# Reshaping a minibinder against a MarR family regulator

The starting design was a helical minibinder of 79 residues, set against a MarR family transcriptional regulator from Methanosphaerula palustris. The structures and binding effects described here all came from prediction, so they are informed guesses and not measurements.

Target sequence: MGDIHLIRKLAYLYWFKRRFMAKELTLYGLSPGHHPFLMVLYHMDGVRLEELARVLRVDKAVSTRMVRGLIEEGFAYRERDRTDKRAYRVFLTEKGRALHPKIVEMIDILTEVYLDGFSDEERILLVQMFDRMVKNVERAECDLNERNQKIMSKSSKDAGEDLTEEPGSKKEEDGV

Starting binder: MKLNRKEVKELIEEVLKKAGSAKEAAEILYEYAKKMDRNSFETLAFALKASKDKKVQKLLKEFEKVLSKNGISITGIAN

The predicted pose of the binder on its target:
Amino acid sequence: MGDIHLIRKLAYLYWFKRRFMAKELTLYGLSPGHHPFLMVLYHMDGVRLEELARVLRVDKAVSTRMVRGLIEEGFAYRERDRTDKRAYRVFLTEKGRALHPKIVEMIDILTEVYLDGFSDEERILLVQMFDRMVKNVERAECDLNERNQKIMSKSSKDAGEDLTEEPGSKKEEDGV
Amino acid sequence: MKLNRKEVKELIEEVLKKAGSAKEAAEILYEYAKKMDRNSFETLAFALKASKDKKVQKLLKEFEKVLSKNGISITGIAN
Repeated sequence: MGDIHLIRKLAYLYWFKRRFMAKELTLYGLSPGHHPFLMVLYHMDGVRLEELARVLRVDKAVSTRMVRGLIEEGFAYRERDRTDKRAYRVFLTEKGRALHPKIVEMIDILTEVYLDGFSDEERILLVQMFDRMVKNVERAECDLNERNQKIMSKSSKDAGEDLTEEPGSKKEEDGV
Repeated sequence: MKLNRKEVKELIEEVLKKAGSAKEAAEILYEYAKKMDRNSFETLAFALKASKDKKVQKLLKEFEKVLSKNGISITGIAN
């Protein structure tokens, strides 16, 4: 019974975050999903595309699409790796680096919206409880990957993940 | 304390050399992290997550535990 309300609360908090981020990022031609890529690239300029996907825990297709969007809007550029010409390294432009303070500001504001009225002790406990959930998900993903690898060895690859935010999909959920 | 990407990588390597275990390395790394500004700390977190080195990944795991005891999280995606 209480577990159902937890999932609904997580969905609402996530949907609010997306709306909050979208208000500013759409002014730059970007979706809310671009902000994690901007954050990683700011700190790890020149990272390989596959490393970026690994850090953000998205598949390669998603990483490629998001980076392409950043490049199209002038926030990033890519170069072939000097030692492995099959690989690309991704860099922020001056325009992309200039967005970083705004993204940090938005994250800080959102955090205080969520945590308004929480004591320091409650904030620490909350972080610990969320860390436990993250670890549970990581274990569950590992188990699902083992099952999927068995299934994939019998059949062709599955269709790529489709994380699209179709404009016609007014049903929430989900747009991760 | 301000560290760039290169200095962060050097710190990780030095901590791994000095420590006799991943747990000890995490404790040493935390003492440096307490002195870092926000950007340097974020750079450290991403550098740890991006590495394929098994020793660094063991260090990351122990470092996450030390941070969690102090109400700090770098688990999950992008901080």

The binder's third helix lay across the target's H43. Binder residues N39, E42 and T43 surrounded that histidine, while F46 touched it along with the target's V40, M44 and V55. At one end of the helix, the binder's R38 formed a salt bridge with target D108; at the other, its A50 and K52 met target R54.

In a second patch, the binder's S68, S73 and T75 hydrogen bonded to target D131, with S68 also reaching target Q128. Binder R5 rested against target M44, and binder A78 against target L56.

Each step made substitutions in the template, meaning the best design up to that point.

## Step 1: A47Q+A50F

For the A47Q+A50F variant, the predicted affinity held steady. Both substitutions enlarged alanines on the third helix. A47 had only grazed the target's M44, and glutamine did little more, brushing target H43 and M44. Phenylalanine at position 50 settled against target M44 and V55, but the backbone hydrogen bond from that position to target R54 disappeared.

New hydrophobic contact may have offset lost hydrogen bonding, though the paired substitutions could not be judged separately. The starting design remained the template.

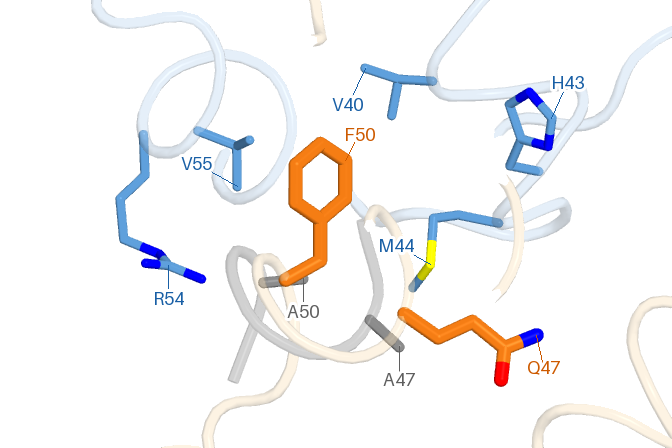
A47Q+A50F near target V40, H43, M44, R54 and V55, with old side chains in gray, new ones in orange and target residues in blue. Only one of the repeated predictions is pictured each time, with dashes for its possible hydrogen bonds; some don't hold up in repeat predictions, and the text doesn't count them.

## Step 2: E42Q

Against the target, the E42Q form was predicted to perform on a par with the template. Glutamine has nearly the shape of glutamate without its charge, and it leaned on target H43 just as glutamate had. That suggested the negative charge at binder position 42 contributed little. The substitution was not kept.

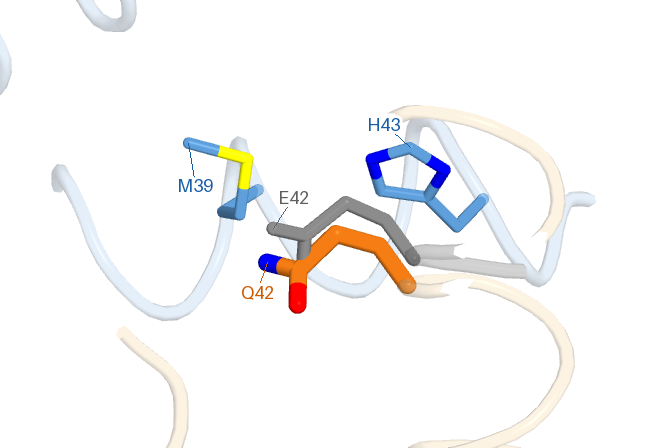
E42Q beside target M39 and H43.

## Step 3: A50W

The prediction for A50W placed it below the template. Tryptophan spread over the target's M44, R54 and V55, but the backbone hydrogen bond to R54 was lost, as it had been with phenylalanine. Farther along the helix, binder N39 no longer nestled against target H43.

The larger ring may have been too bulky to let the helix sit as before. More contact at one position did not make a better interface, and alanine stayed.

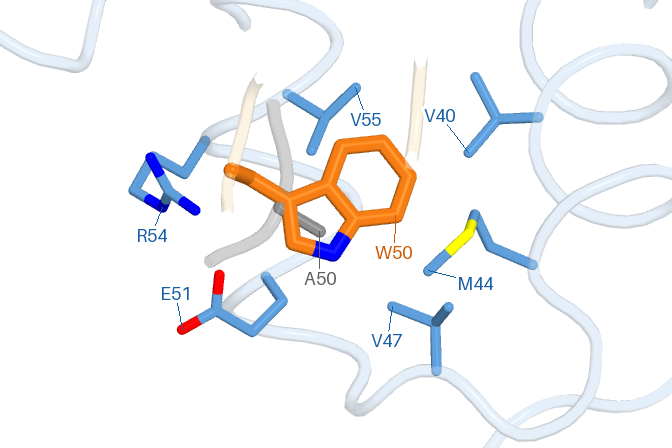
A50W among target V40, M44, V47, E51, R54 and V55.

## Step 4: N39H+K49F

Variant N39H+K49F had a computed affinity similar to the template's. The binder's N39 had touched target H43 and bonded to it through the backbone. Histidine also touched and hydrogen bonded to H43, and extended to the target's Y42. Phenylalanine at position 49 lay against target V55, which lysine had scarcely reached.

Meanwhile, binder T43 lost its hydrogen bond to target H43. Gains and losses may have cancelled, and neither substitution was carried forward.

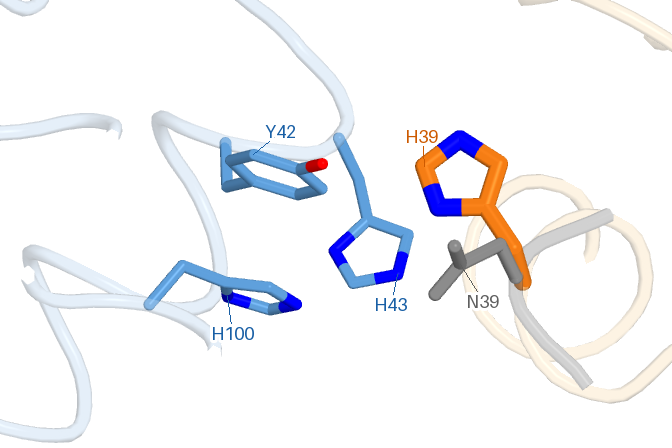
N39H with target Y42, H43 and H100.

## Step 5: E64W

Relative to the template, E64W made the predicted interaction weaker. The glutamate, on the binder's fourth helix, had made no lasting contact with the target. Tryptophan reached target D131 and V134 and donated a hydrogen bond to the aspartate.

However, the binder's S73 and T75 both lost their hydrogen bonds to D131. The large ring probably disturbed the loop that was already serving this patch. The template was unchanged.

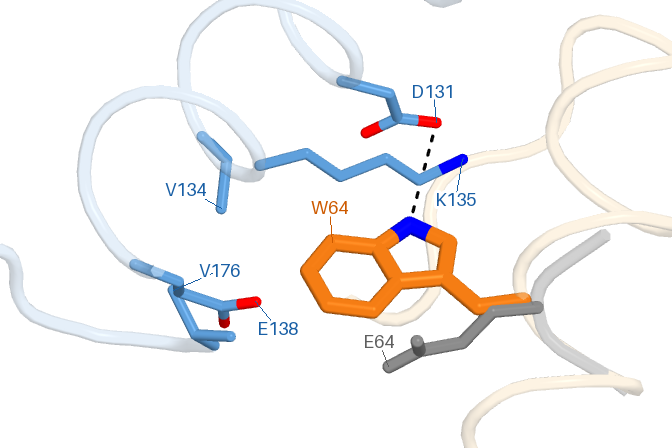
E64W with target D131, V134, K135, E138 and V176.

## Step 6: S68H+S73Y

For the S68H+S73Y variant, the modelled affinity declined. Both serines had hydrogen bonded to target D131, and S68 had also made a backbone bond to target Q128. Histidine at position 68 kept neither interaction and only skimmed target K135. Tyrosine at position 73 lay over target V127, Q128 and D131, with a hydrogen bond to Q128.

Small hydroxyl groups are good partners for a carboxylate, and trading them for rings plausibly left D131 less well satisfied. This step could not show which substitution cost more, and both were dropped.

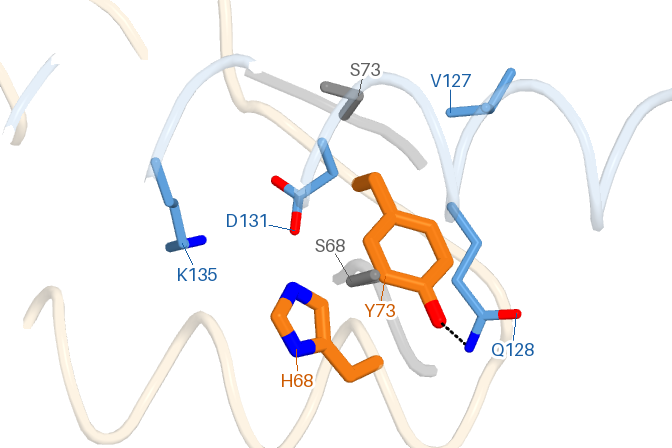
S68H+S73Y facing target V127, Q128, D131 and K135.

## Step 7: E42Y

The E42Y form was predicted to perform better against the target than the template. Tyrosine rested on target H43, as glutamate had, so the identity of the partner did not explain the gain.

One reasonable inference is that an aromatic ring offers histidine a broader, flatter surface than either glutamate or glutamine can. That would also fit the lack of effect from E42Q. The E42Y design became the template.

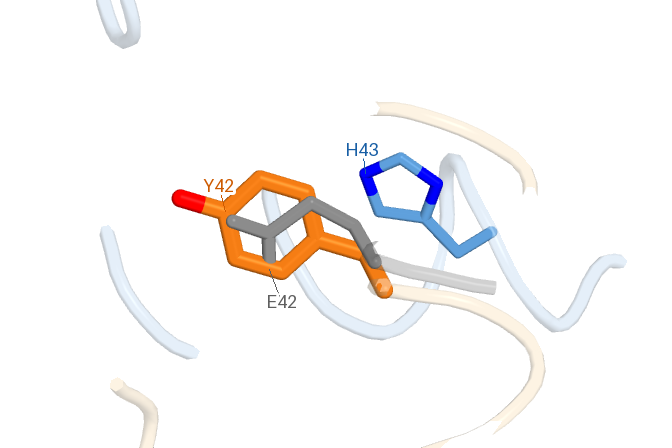
E42Y next to target H43.

## Step 8: N39D

The prediction for N39D put it above the template. Aspartate preserved what asparagine had done, touching target H43 and hydrogen bonding to it through the backbone, so the contacts gave no clear reason.

The two side chains are almost the same shape, which points toward charge. An aspartate near the start of a helix can stabilize it, and might also suit a neighboring histidine, but both ideas are conjecture. N39D joined E42Y in the template.

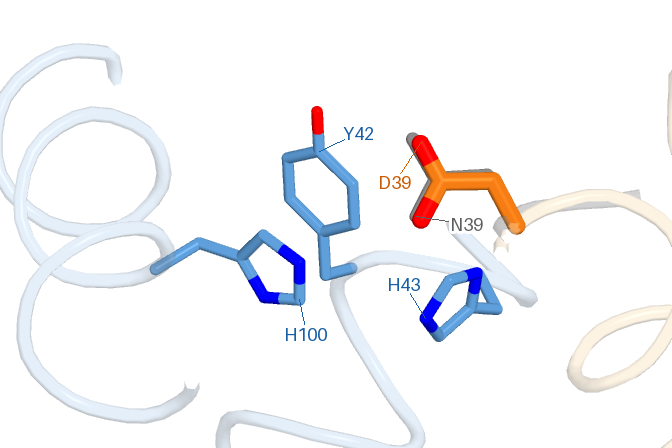
N39D near target Y42, H43 and H100.

## Step 9: R38P

Variant R38P had a far lower predicted affinity than the template. Arginine had formed a salt bridge with target D108, whereas proline had no stable contact with the target. In the other patch, binder T75 lost its hydrogen bond to target D131.

Proline both removes the positive charge and restricts the backbone, so the drop could reflect the missing salt bridge, a distorted start to the third helix, or both. Arginine stayed.

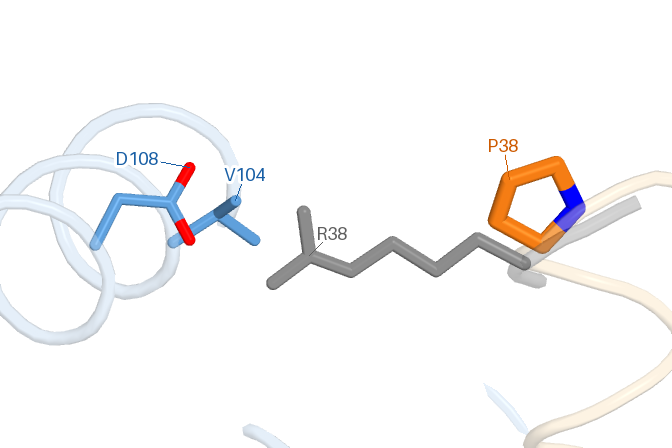
R38P opposite target V104 and D108.

## Step 10: Y42N+E64A

Relative to the template, Y42N+E64A weakened the computed interaction. In this template the binder's Y42 touched target M39 as well as H43, and the shorter asparagine reached only H43. Position 64 had no persistent contact as either glutamate or alanine.

Losing the ring was the likelier cause, in keeping with step 7, although an indirect effect of E64A could not be excluded. Neither substitution was kept.

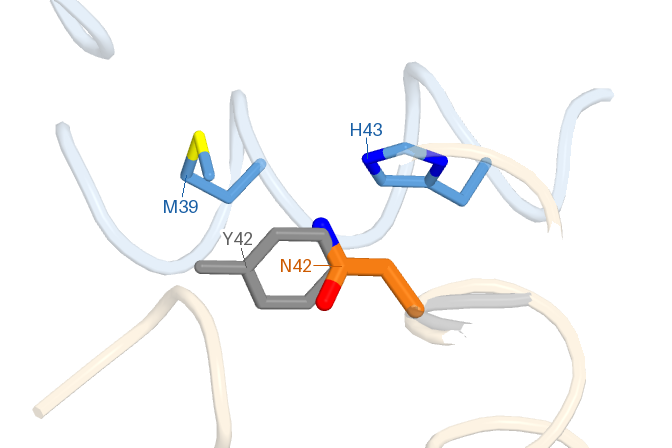
Y42N alongside target M39 and H43.

## Step 11: F46T

For the F46T variant, the predicted affinity fell sharply. Phenylalanine had sat in the middle of the third helix, enclosed by the target's M39, V40, H43, M44 and V55. With threonine, the binder could not be placed on the target with any certainty, so there were no reliable new contacts to compare.

A small, polar side chain would be expected to leave this mostly hydrophobic hollow unfilled. F46 looked like the anchor of the interface, and it remained.

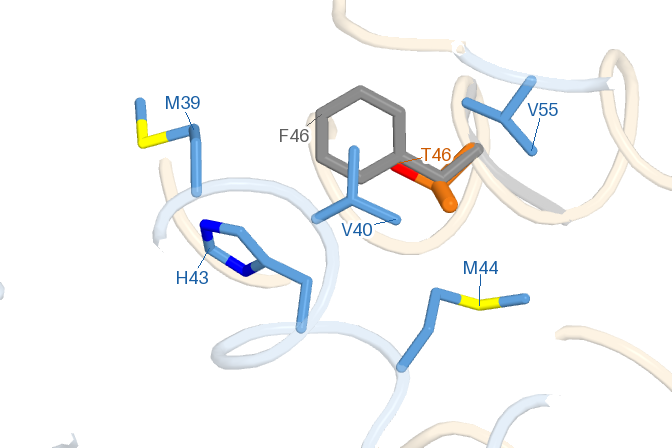
F46T, with the variant laid onto the earlier design's pose, among target M39, V40, H43, M44 and V55.

## Step 12: K49Q+T75I

Against the target, the K49Q+T75I form was modelled as performing better than the template. At position 49, glutamine kept the contact that lysine by then made with target V55. In the loop, isoleucine gave up threonine's hydrogen bond to target D131 and instead lay against D131 and V134. The binder's N79 also gained contact with target P36.

Isoleucine suits a valine neighbor, and removing lysine's charge may have helped near the target's R54 and R57. Either could account for the gain. Both substitutions entered the template.

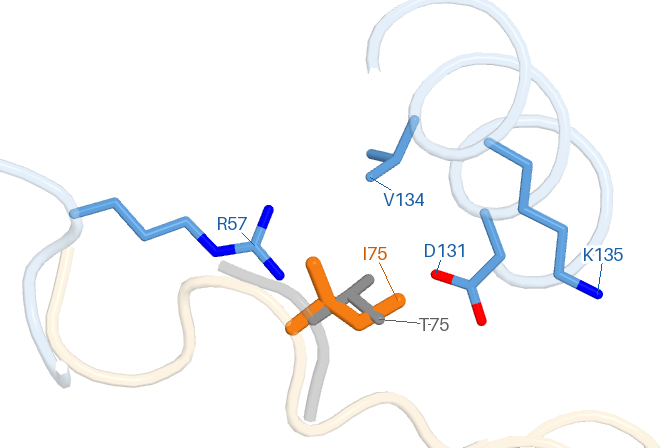
T75I with target R57, D131, V134 and K135.

## Step 13: D39T+Q49E

The prediction for D39T+Q49E placed it far below the template. Threonine touched target H43, as aspartate had, and made a backbone hydrogen bond that aspartate no longer showed in this template. Glutamate at position 49 stayed against target V55 and added a salt bridge to target R57.

Those additions looked favorable, but the binder's A78 and N79 both came away from target P36. The contacts did not readily explain so large a drop or assign it to one substitution. Both were discarded.

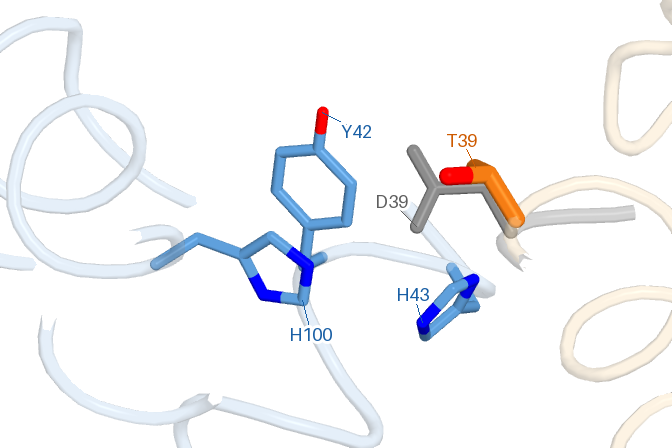
D39T beside target Y42, H43 and H100.

## Step 14: S73Y

Variant S73Y, this time on its own, had a lower computed affinity than the template. Tyrosine covered target V127, D131 and V134 but lost serine's hydrogen bond to D131.

As in step 6, a ring was a poor exchange for the small hydroxyl. With I75 now unable to bond to the aspartate through its side chain, that serine may have mattered all the more. S73 stayed.

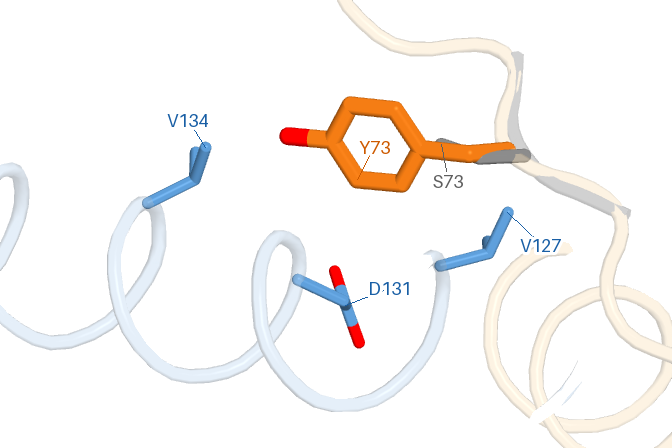
S73Y against target V127, D131 and V134.

## Step 15: K2S

Relative to the template, K2S made the predicted interaction neither stronger nor weaker. This position lies at the binder's N terminus, and neither lysine nor serine engaged the target in a sustained way. The substitution was not adopted.

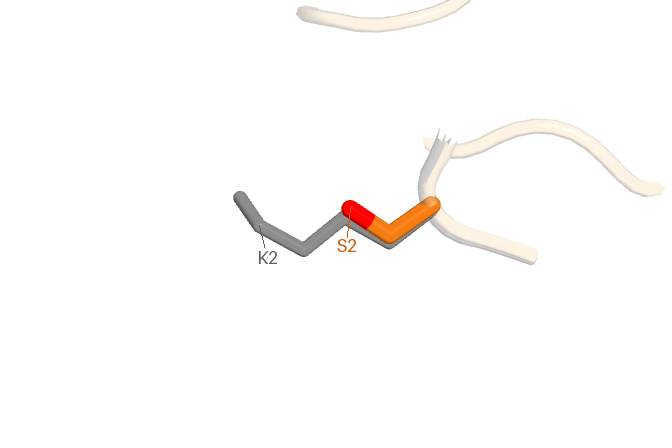
K2S, with no target residue close enough to be drawn.

## Step 16: D39V

For the D39V variant, the modelled affinity dropped steeply. Valine still touched target H43 and made a backbone hydrogen bond to it, and binder T43 gained a bond to the same histidine. The contacts therefore did not explain the loss.

Valine and threonine both branch close to the backbone and lack aspartate's charge. Since asparagine and histidine are also uncharged yet seemed tolerable, branching may have been the larger problem, here and possibly in step 13. D39 was retained.

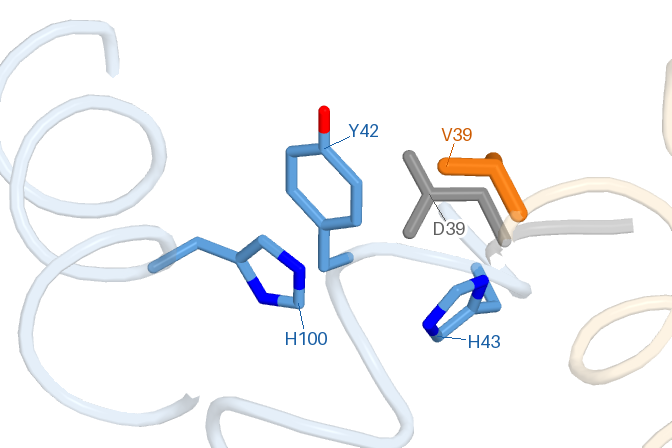
D39V by target Y42, H43 and H100.

## The final design

The best design was the template from step 12, carrying N39D+E42Y+K49Q+T75I. It was predicted to bind far better than the starting design, with a confidently modelled interface.

Final binder: MKLNRKEVKELIEEVLKKAGSAKEAAEILYEYAKKMDRDSFYTLAFALQASKDKKVQKLLKEFEKVLSKNGISIIGIAN

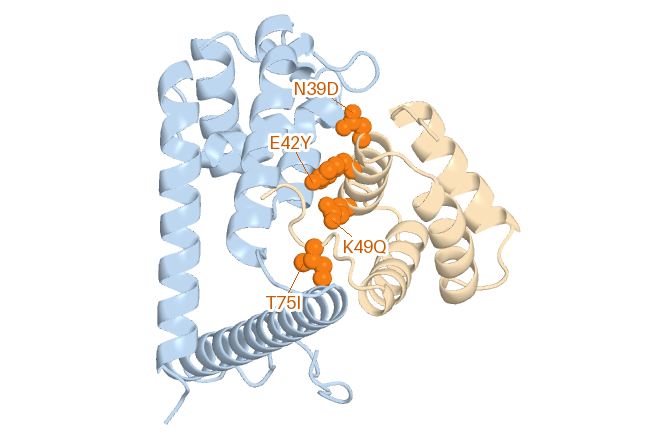
The whole final complex, with the target in pale blue, the binder in pale orange and side chains that differ from the start as orange spheres.

## What this target wants from a binder

The predictions favor an interface built around the binder's third helix. Position 46 wants a large hydrophobic side chain, here phenylalanine, among the target's M39, V40, H43, M44 and V55. Around target H43, they favor tyrosine at binder position 42 and aspartate at 39, with arginine at 38 to pair with target D108.

At the second patch, they favor a small hydrogen bonding serine at binder position 73, facing target D131. Isoleucine at 75, beside target V134, and glutamine at 49, beside target V55, were favored as a pair.

The predictions argue against shrinking the binder's F46, putting proline at 38, or placing valine, and perhaps threonine, at 39. They also discourage tryptophan at 50 or 64 and tyrosine at 73, where bulky rings gained surface contact at the expense of existing hydrogen bonds.